# Editing a minibinder for a DUF2218 protein

A histidine on a helix, among basic and aromatic neighbours, marks this site on a DUF2218 domain-containing protein from Gammaproteobacteria. All structures and outcomes here are model predictions, so experiments could show something different.

Target sequence: MLKTHALIVTASPSLHMKKLCRHFSHKLEVSFDDHQGEIHFPMGLTRLEVRDQTLVLEGQADDEAQLERLQQVTADHLLRFARKEPLTIDWQPGAPAAHSTAGDA

Starting binder: SVEELIEDVKFYIKEEAFILSKNEIKRLKKALSRLESGSGSSEEEMLEALETMRNIFGDGAADLYEDDEELAALFRLARRRNQ

Folding the sequences together gives this model.
Amino acid sequence: MLKTHALIVTASPSLHMKKLCRHFSHKLEVSFDDHQGEIHFPMGLTRLEVRDQTLVLEGQADDEAQLERLQQVTADHLLRFARKEPLTIDWQPGAPAAHSTAGDA
Amino acid sequence: SVEELIEDVKFYIKEEAFILSKNEIKRLKKALSRLESGSGSSEEEMLEALETMRNIFGDGAADLYEDDEELAALFRLARRRNQ
């Protein structure tokens, strides 16, 4: 099980998540609300979470080839559906940081 | 705009083969060909493409075009024709 994540800064994280989730919900197993979502792709699982002005993506797959395909499918659809809004999607290894203020000084 | 619809259909043909049947891809390619050959904004070709997308992706397909008043209106027409 390999994991990856990306943090997308946007004024409309819930909108972007919902567009993606609704698009696939007719063909794939999808669950989502205003704050989080899951899409069960054939190559892996994409989880989405709204955190403030950030859409948090987590991808997981059984091997690197499947993870790379999962990343490509997720990012390409988000970028396409964003229309004129320029989203930056930079994948990092591992799961995203937990929702915490433990790092505050 | 019809140009955005053309690009979306091209994107689906290229990027969603992993979840689309051969028949669904054929239908998208037919719709694309009609959109590209009907230079200018033909309502009939756009309605056919939108109807195809609704049949493949369900009612959620319209959410992608809420910001485009022309396409949103055409989605409402395509919904009525499909009934």

That histidine, target His23, meets binder Tyr12, Glu16 and Phe57. Each trial edits the running best, initially the starting binder, and is ranked against it.

## p.Glu15Ala

Q: What does p.Glu15Ala do?

A: The rank is essentially unchanged, and the edit is not kept. Glu15 sits near the like-charged target Asp76, while alanine only grazes target His77. Any repulsion apparently costs little.

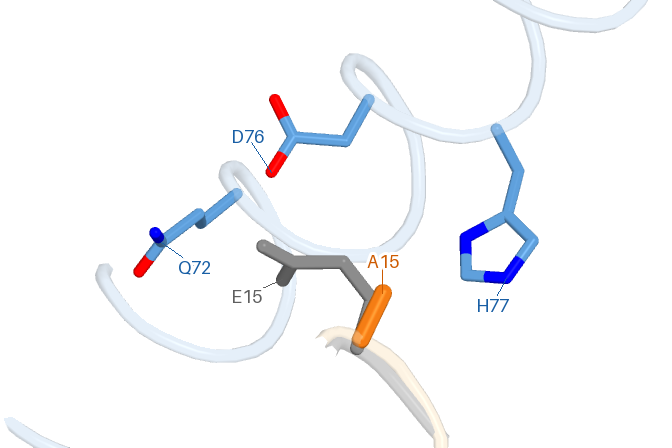
p.Glu15Ala beside target Gln72, Asp76 and His77, with the old side chain gray, the new orange and target residues blue. Each close-up shows one of several predicted models, with close polar atoms joined by dashes; some don't hold up in repeat predictions, and the text doesn't count them.

## p.Ile19Trp/p.Glu24Trp

Q: How does p.Ile19Trp/p.Glu24Trp fare?

A: It ranks lower. Binder loop residue Ile19 rests against target Phe24, Lys27 and Leu28, and tryptophan loses Leu28. Trp24 gives up a salt bridge to target Lys27. Either bulk or lost charge could be responsible.

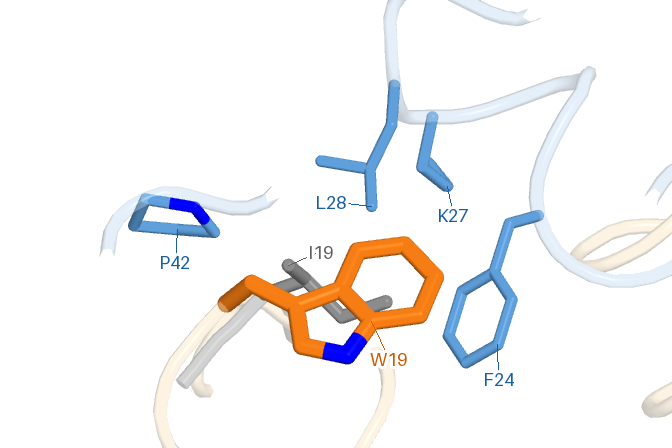
p.Ile19Trp among target Phe24, Lys27, Leu28 and Pro42.

## p.Phe18Leu/p.Gly58Asn

Q: What about the loop edits p.Phe18Leu/p.Gly58Asn?

A: The design ranks lower. Phe18 nestles against target Phe41, Pro42, Met43 and Val73, whereas leucine merely brushes Pro42. Asn58 leans on target His26, but that probably cannot offset uncovering the hydrophobic patch.

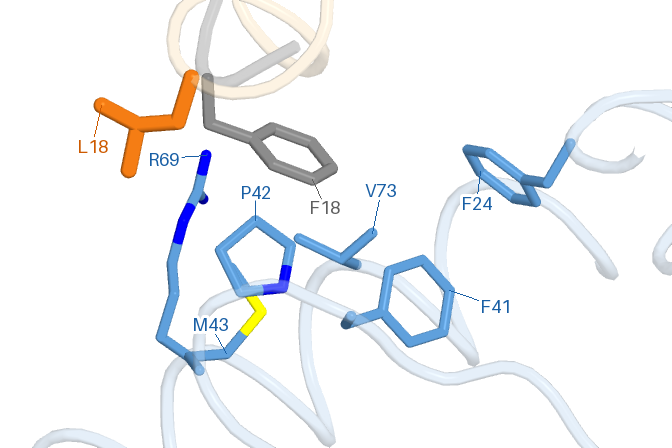
p.Phe18Leu facing target Phe41, Pro42, Met43 and Val73.

## p.Glu7Ser

Q: Where does p.Glu7Ser rank?

A: About level, so Glu7 stays. Serine turns a glancing contact with target Arg80 into a hydrogen bond, while binder Glu4 loses its backbone bond to that arginine, perhaps an even trade.

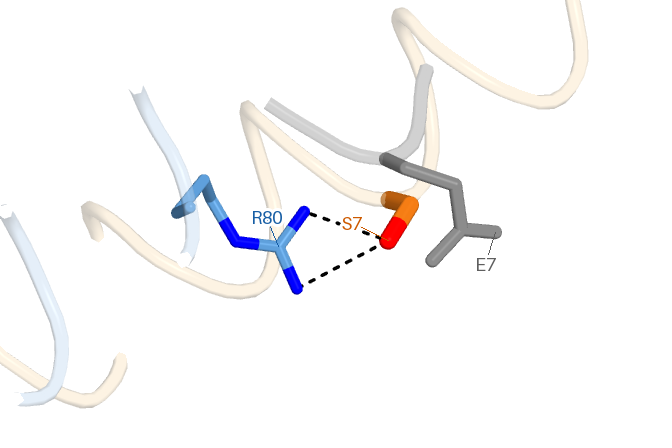
p.Glu7Ser near target Arg80.

## p.Glu7Arg/p.Phe11Tyr

Q: What follows from p.Glu7Arg/p.Phe11Tyr in the first helix?

A: A lower rank. Phe11 lies across target Asp76, His77 and Arg80; tyrosine hydrogen-bonds to His77 but leaves Asp76. Arg7 finds no stable partner, and its charge may sit poorly near target Arg80.

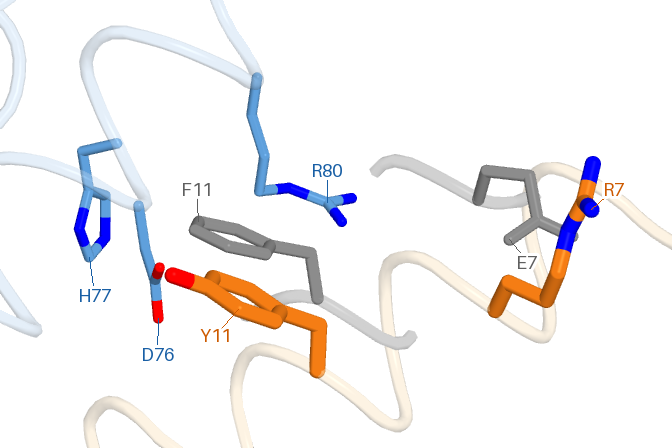
p.Glu7Arg/p.Phe11Tyr with target Asp76, His77 and Arg80.

## p.Phe11Ser/p.Glu24Trp/p.Phe57Ser

Q: How does p.Phe11Ser/p.Glu24Trp/p.Phe57Ser compare?

A: It ranks far lower, and the binder cannot be placed reliably. The edits remove rings that covered target His77 and His23, plus the acid paired with target Lys27. Their separate costs are unknown.

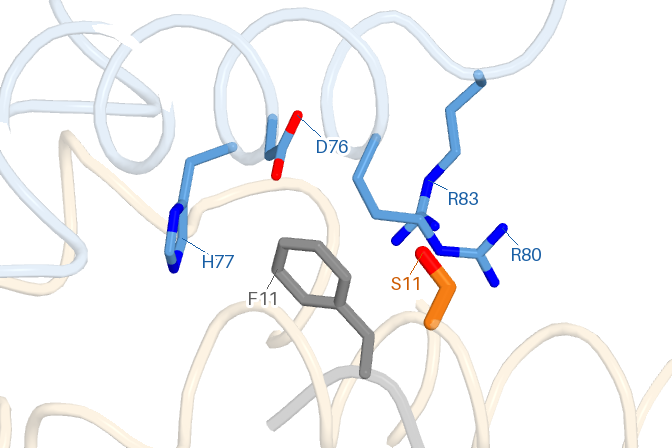
p.Phe11Ser, laid onto the earlier design's pose, by target Asp76, His77, Arg80 and Arg83.

## p.Glu4Gln/p.Glu16Val/p.Phe57Leu

Q: And p.Glu4Gln/p.Glu16Val/p.Phe57Leu?

A: This variant ranks far lower, with no dependable binding geometry. Valine cannot reproduce Glu16's hydrogen bonds to target His23 and His77, a plausible cause, though the other edits may contribute.

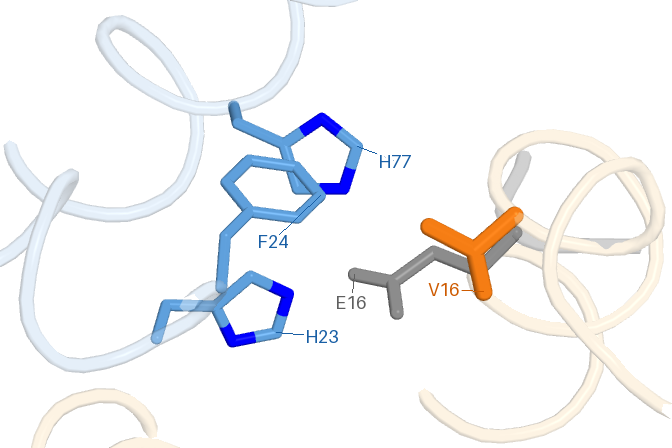
p.Glu16Val with target His23, Phe24 and His77.

## p.Phe57Ile

Q: What does p.Phe57Ile do alone?

A: It lowers the rank. Phe57, in the binder's third helix, presses against target His23, while isoleucine only skims His23 and His26. A flat ring seems to suit this histidine better than a branched chain.

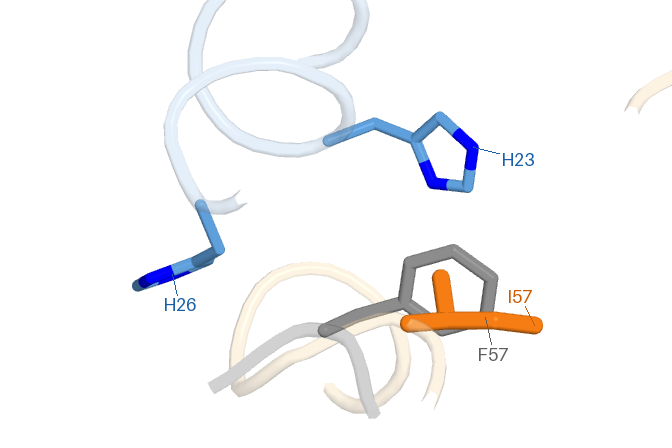
p.Phe57Ile beside target His23 and His26.

## p.Glu7His/p.Tyr12Ser/p.Leu20Asp

Q: Where does p.Glu7His/p.Tyr12Ser/p.Leu20Asp land?

A: Lower, and its position on the target is uncertain. Tyr12 contacts target His23 and Phe81, whereas binder Glu7 and Leu20 are peripheral, so losing the ring is a likely contributor.

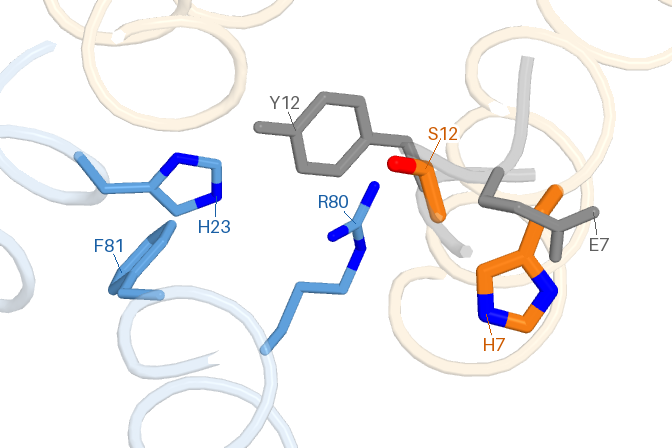
p.Glu7His/p.Tyr12Ser with target His23, Arg80 and Phe81.

## p.Glu16Asp

Q: What comes of p.Glu16Asp?

A: It ranks higher and becomes the running best. Aspartate, one carbon shorter, keeps the hydrogen bonds to target His23 and His77 but no longer presses against His23. It may reach both histidines with less crowding.

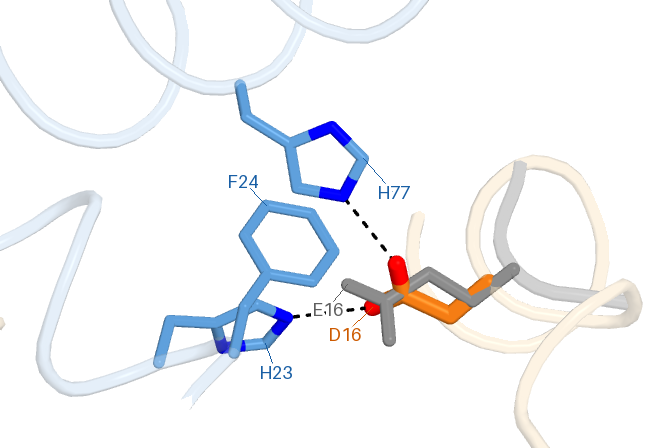
p.Glu16Asp by target His23, Phe24 and His77.

## p.Phe57Tyr/p.Asp59Glu

Q: How does adding p.Phe57Tyr/p.Asp59Glu turn out?

A: The pair ranks higher, and both edits are carried forward. Tyr57 preserves the ring against target His23, while binder position 59 has no lasting target contact before or after. The contacts do not explain the gain.

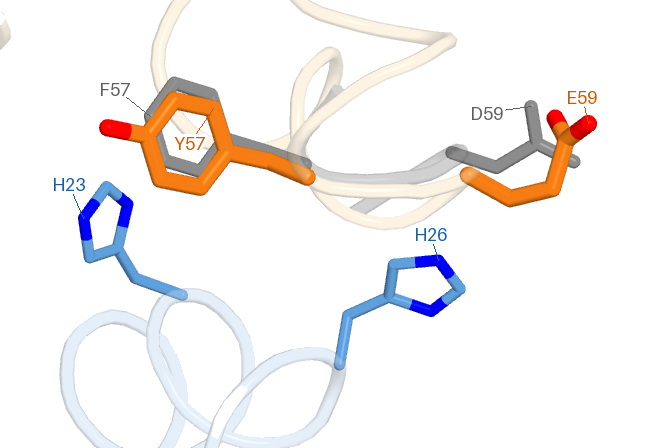
p.Phe57Tyr/p.Asp59Glu with target His23 and His26.

## p.Glu4Pro/p.Phe11Arg

Q: What happens with p.Glu4Pro/p.Phe11Arg?

A: The result ranks lower. Proline removes the salt bridge Glu4 now makes with target Arg83. Arg11 abandons target Asp76 and His77 and puts positive charge beside target Arg80, which loses its pairing with binder Asp8. Repulsion may contribute.

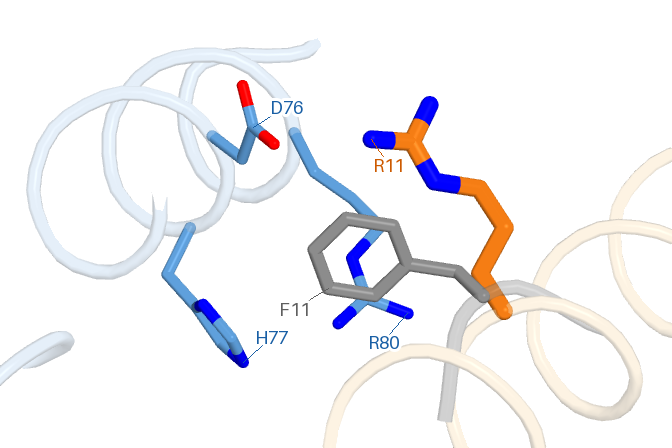
p.Phe11Arg near target Asp76, His77 and Arg80.

## p.Glu4Asp/p.Ile56Asn/p.Asp63Trp

Q: How does p.Glu4Asp/p.Ile56Asn/p.Asp63Trp rank?

A: Lower than the running best. Asp4 and Asn56 make backbone hydrogen bonds with target Arg80 and Lys27 respectively, and Trp63 lies against target Arg22. These apparently fail to replace the salt bridges lost at target Arg83 and Arg22.

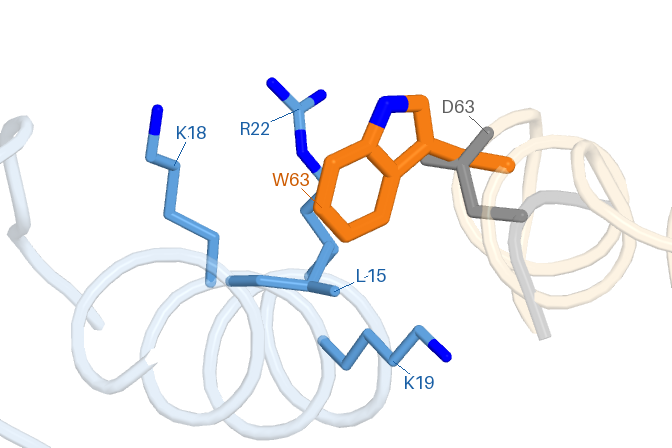
p.Asp63Trp among target Leu15, Lys18, Lys19 and Arg22.

## p.Glu15Ala on the edited binder

Q: What does p.Glu15Ala do in this background?

A: The rank again holds about steady, and Glu15 stays. As before, alanine removes the like charge near target Asp76 and hardly reaches target His77.

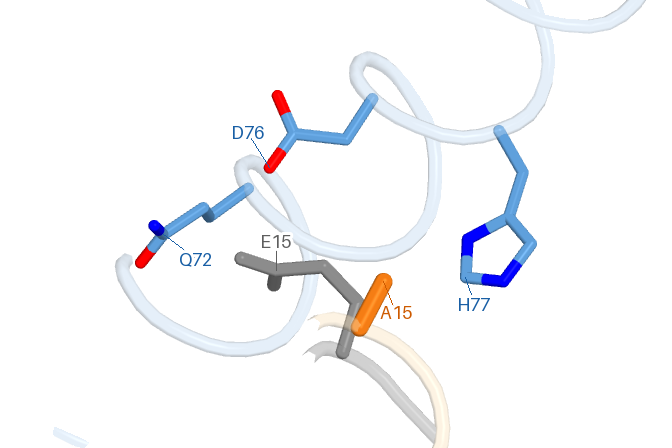
p.Glu15Ala near target Gln72, Asp76 and His77.

## p.Phe11Tyr/p.Ile56Pro

Q: What is the effect of p.Phe11Tyr/p.Ile56Pro?

A: A far lower rank. Tyr11 again trades contact with target Asp76 for a hydrogen bond to target His77. Pro56, like isoleucine, scarcely meets the target, but it may distort the binder's third helix.

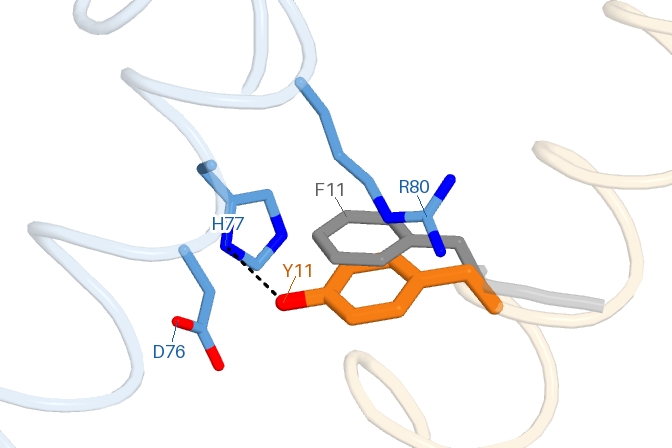
p.Phe11Tyr beside target Asp76, His77 and Arg80.

## p.Tyr12Asn/p.Ile56Asp/p.Leu64Tyr

Q: How about p.Tyr12Asn/p.Ile56Asp/p.Leu64Tyr?

A: Together they rank lower. Asn12 largely loses target His23. Tyr64 hydrogen-bonds to that histidine but leaves target Lys19, and Asp56 adds a backbone bond with target Lys27. The new bonds may not repay the lost packing.

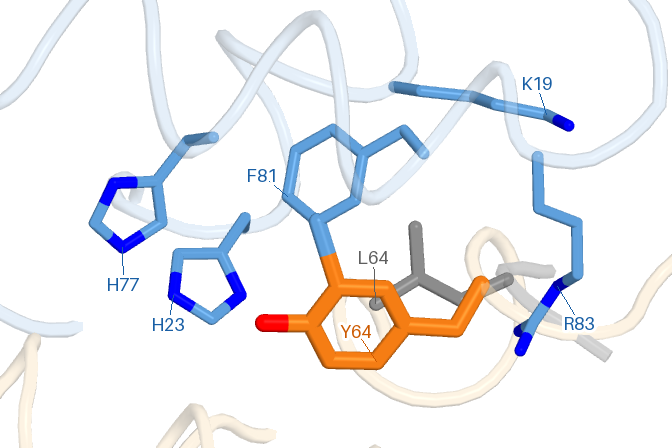
p.Leu64Tyr among target Lys19, His23, Phe81 and Arg83.

## p.Glu4Ile/p.Tyr57Phe/p.Glu66Ala

Q: Where does p.Glu4Ile/p.Tyr57Phe/p.Glu66Ala stand?

A: Roughly level, and none is kept. Ile4 loses the salt bridge to target Arg83, Ala66 sheds only faint contacts, and Phe57 still covers target His23. Neither that bridge nor Tyr57's hydroxyl looks essential, although effects could cancel.

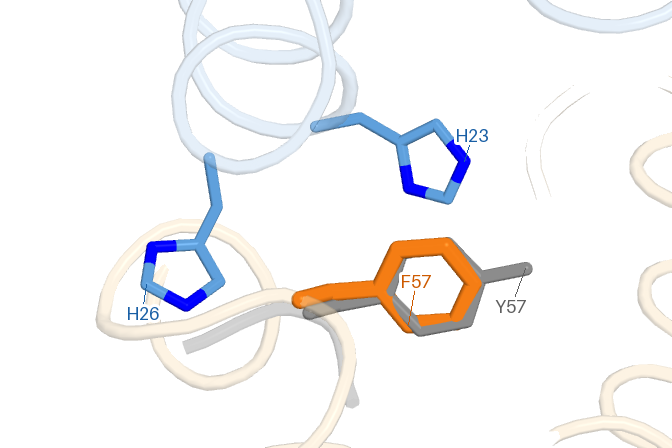
p.Tyr57Phe by target His23 and His26.

## p.Glu15Ala/p.Ser37Arg/p.Arg54Leu

Q: What does p.Glu15Ala/p.Ser37Arg/p.Arg54Leu do?

A: It ranks far higher and becomes the running best. Ala15 removes the charge near target Asp76, which alone makes little difference, and binder positions 37 and 54 hold no persistent target contact before or after. Elsewhere, binder Ile19 gains target Pro42, binder Leu20 settles against target Lys27, and binder Asn55 forms a backbone hydrogen bond with target His26. This suggests an indirect adjustment of the binder, with no single edit earning the credit.

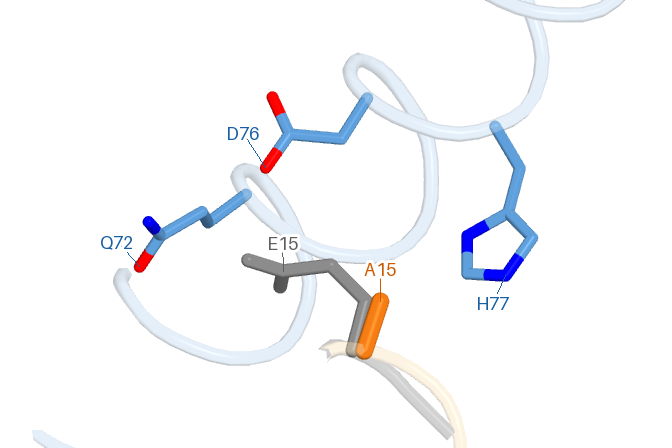
p.Glu15Ala with target Gln72, Asp76 and His77.

## The overall best

The best design carries p.Glu15Ala/p.Glu16Asp/p.Ser37Arg/p.Arg54Leu/p.Phe57Tyr/p.Asp59Glu. It ranks far higher than the start, with a confidently predicted interface.

Final binder: SVEELIEDVKFYIKADAFILSKNEIKRLKKALSRLERGSGSSEEEMLEALETMLNIYGEGAADLYEDDEELAALFRLARRRNQ

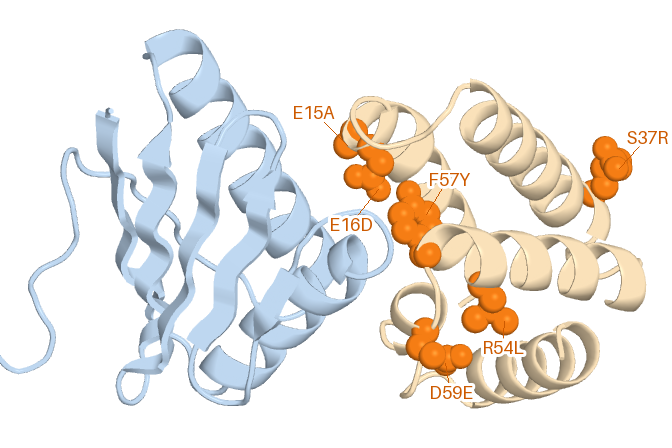
The final complex, target pale blue and binder pale orange, with side chains that differ from the start as orange spheres.

## What this target wants

The predictions favor a short acid, binder Asp16, bridging target His23 and His77. Around it they favor aromatic binder residues: Phe11 across target Asp76, His77 and Arg80, with Tyr12 and either tyrosine or phenylalanine at 57 against target His23. Binder Phe18 and Ile19 cover the hydrophobic patch, and Leu64 meets target Lys19 and Phe81. Binder acids Asp8, Glu24 and Asp63 pair with target Arg80 and Arg83, Lys27, and Arg22 respectively. Positions outside the interface may matter too.

The predictions disfavor, mostly on evidence from combined edits, removing those rings or acids, tyrosine or arginine at binder position 11, tryptophan at 19, and proline at 56 in the third helix.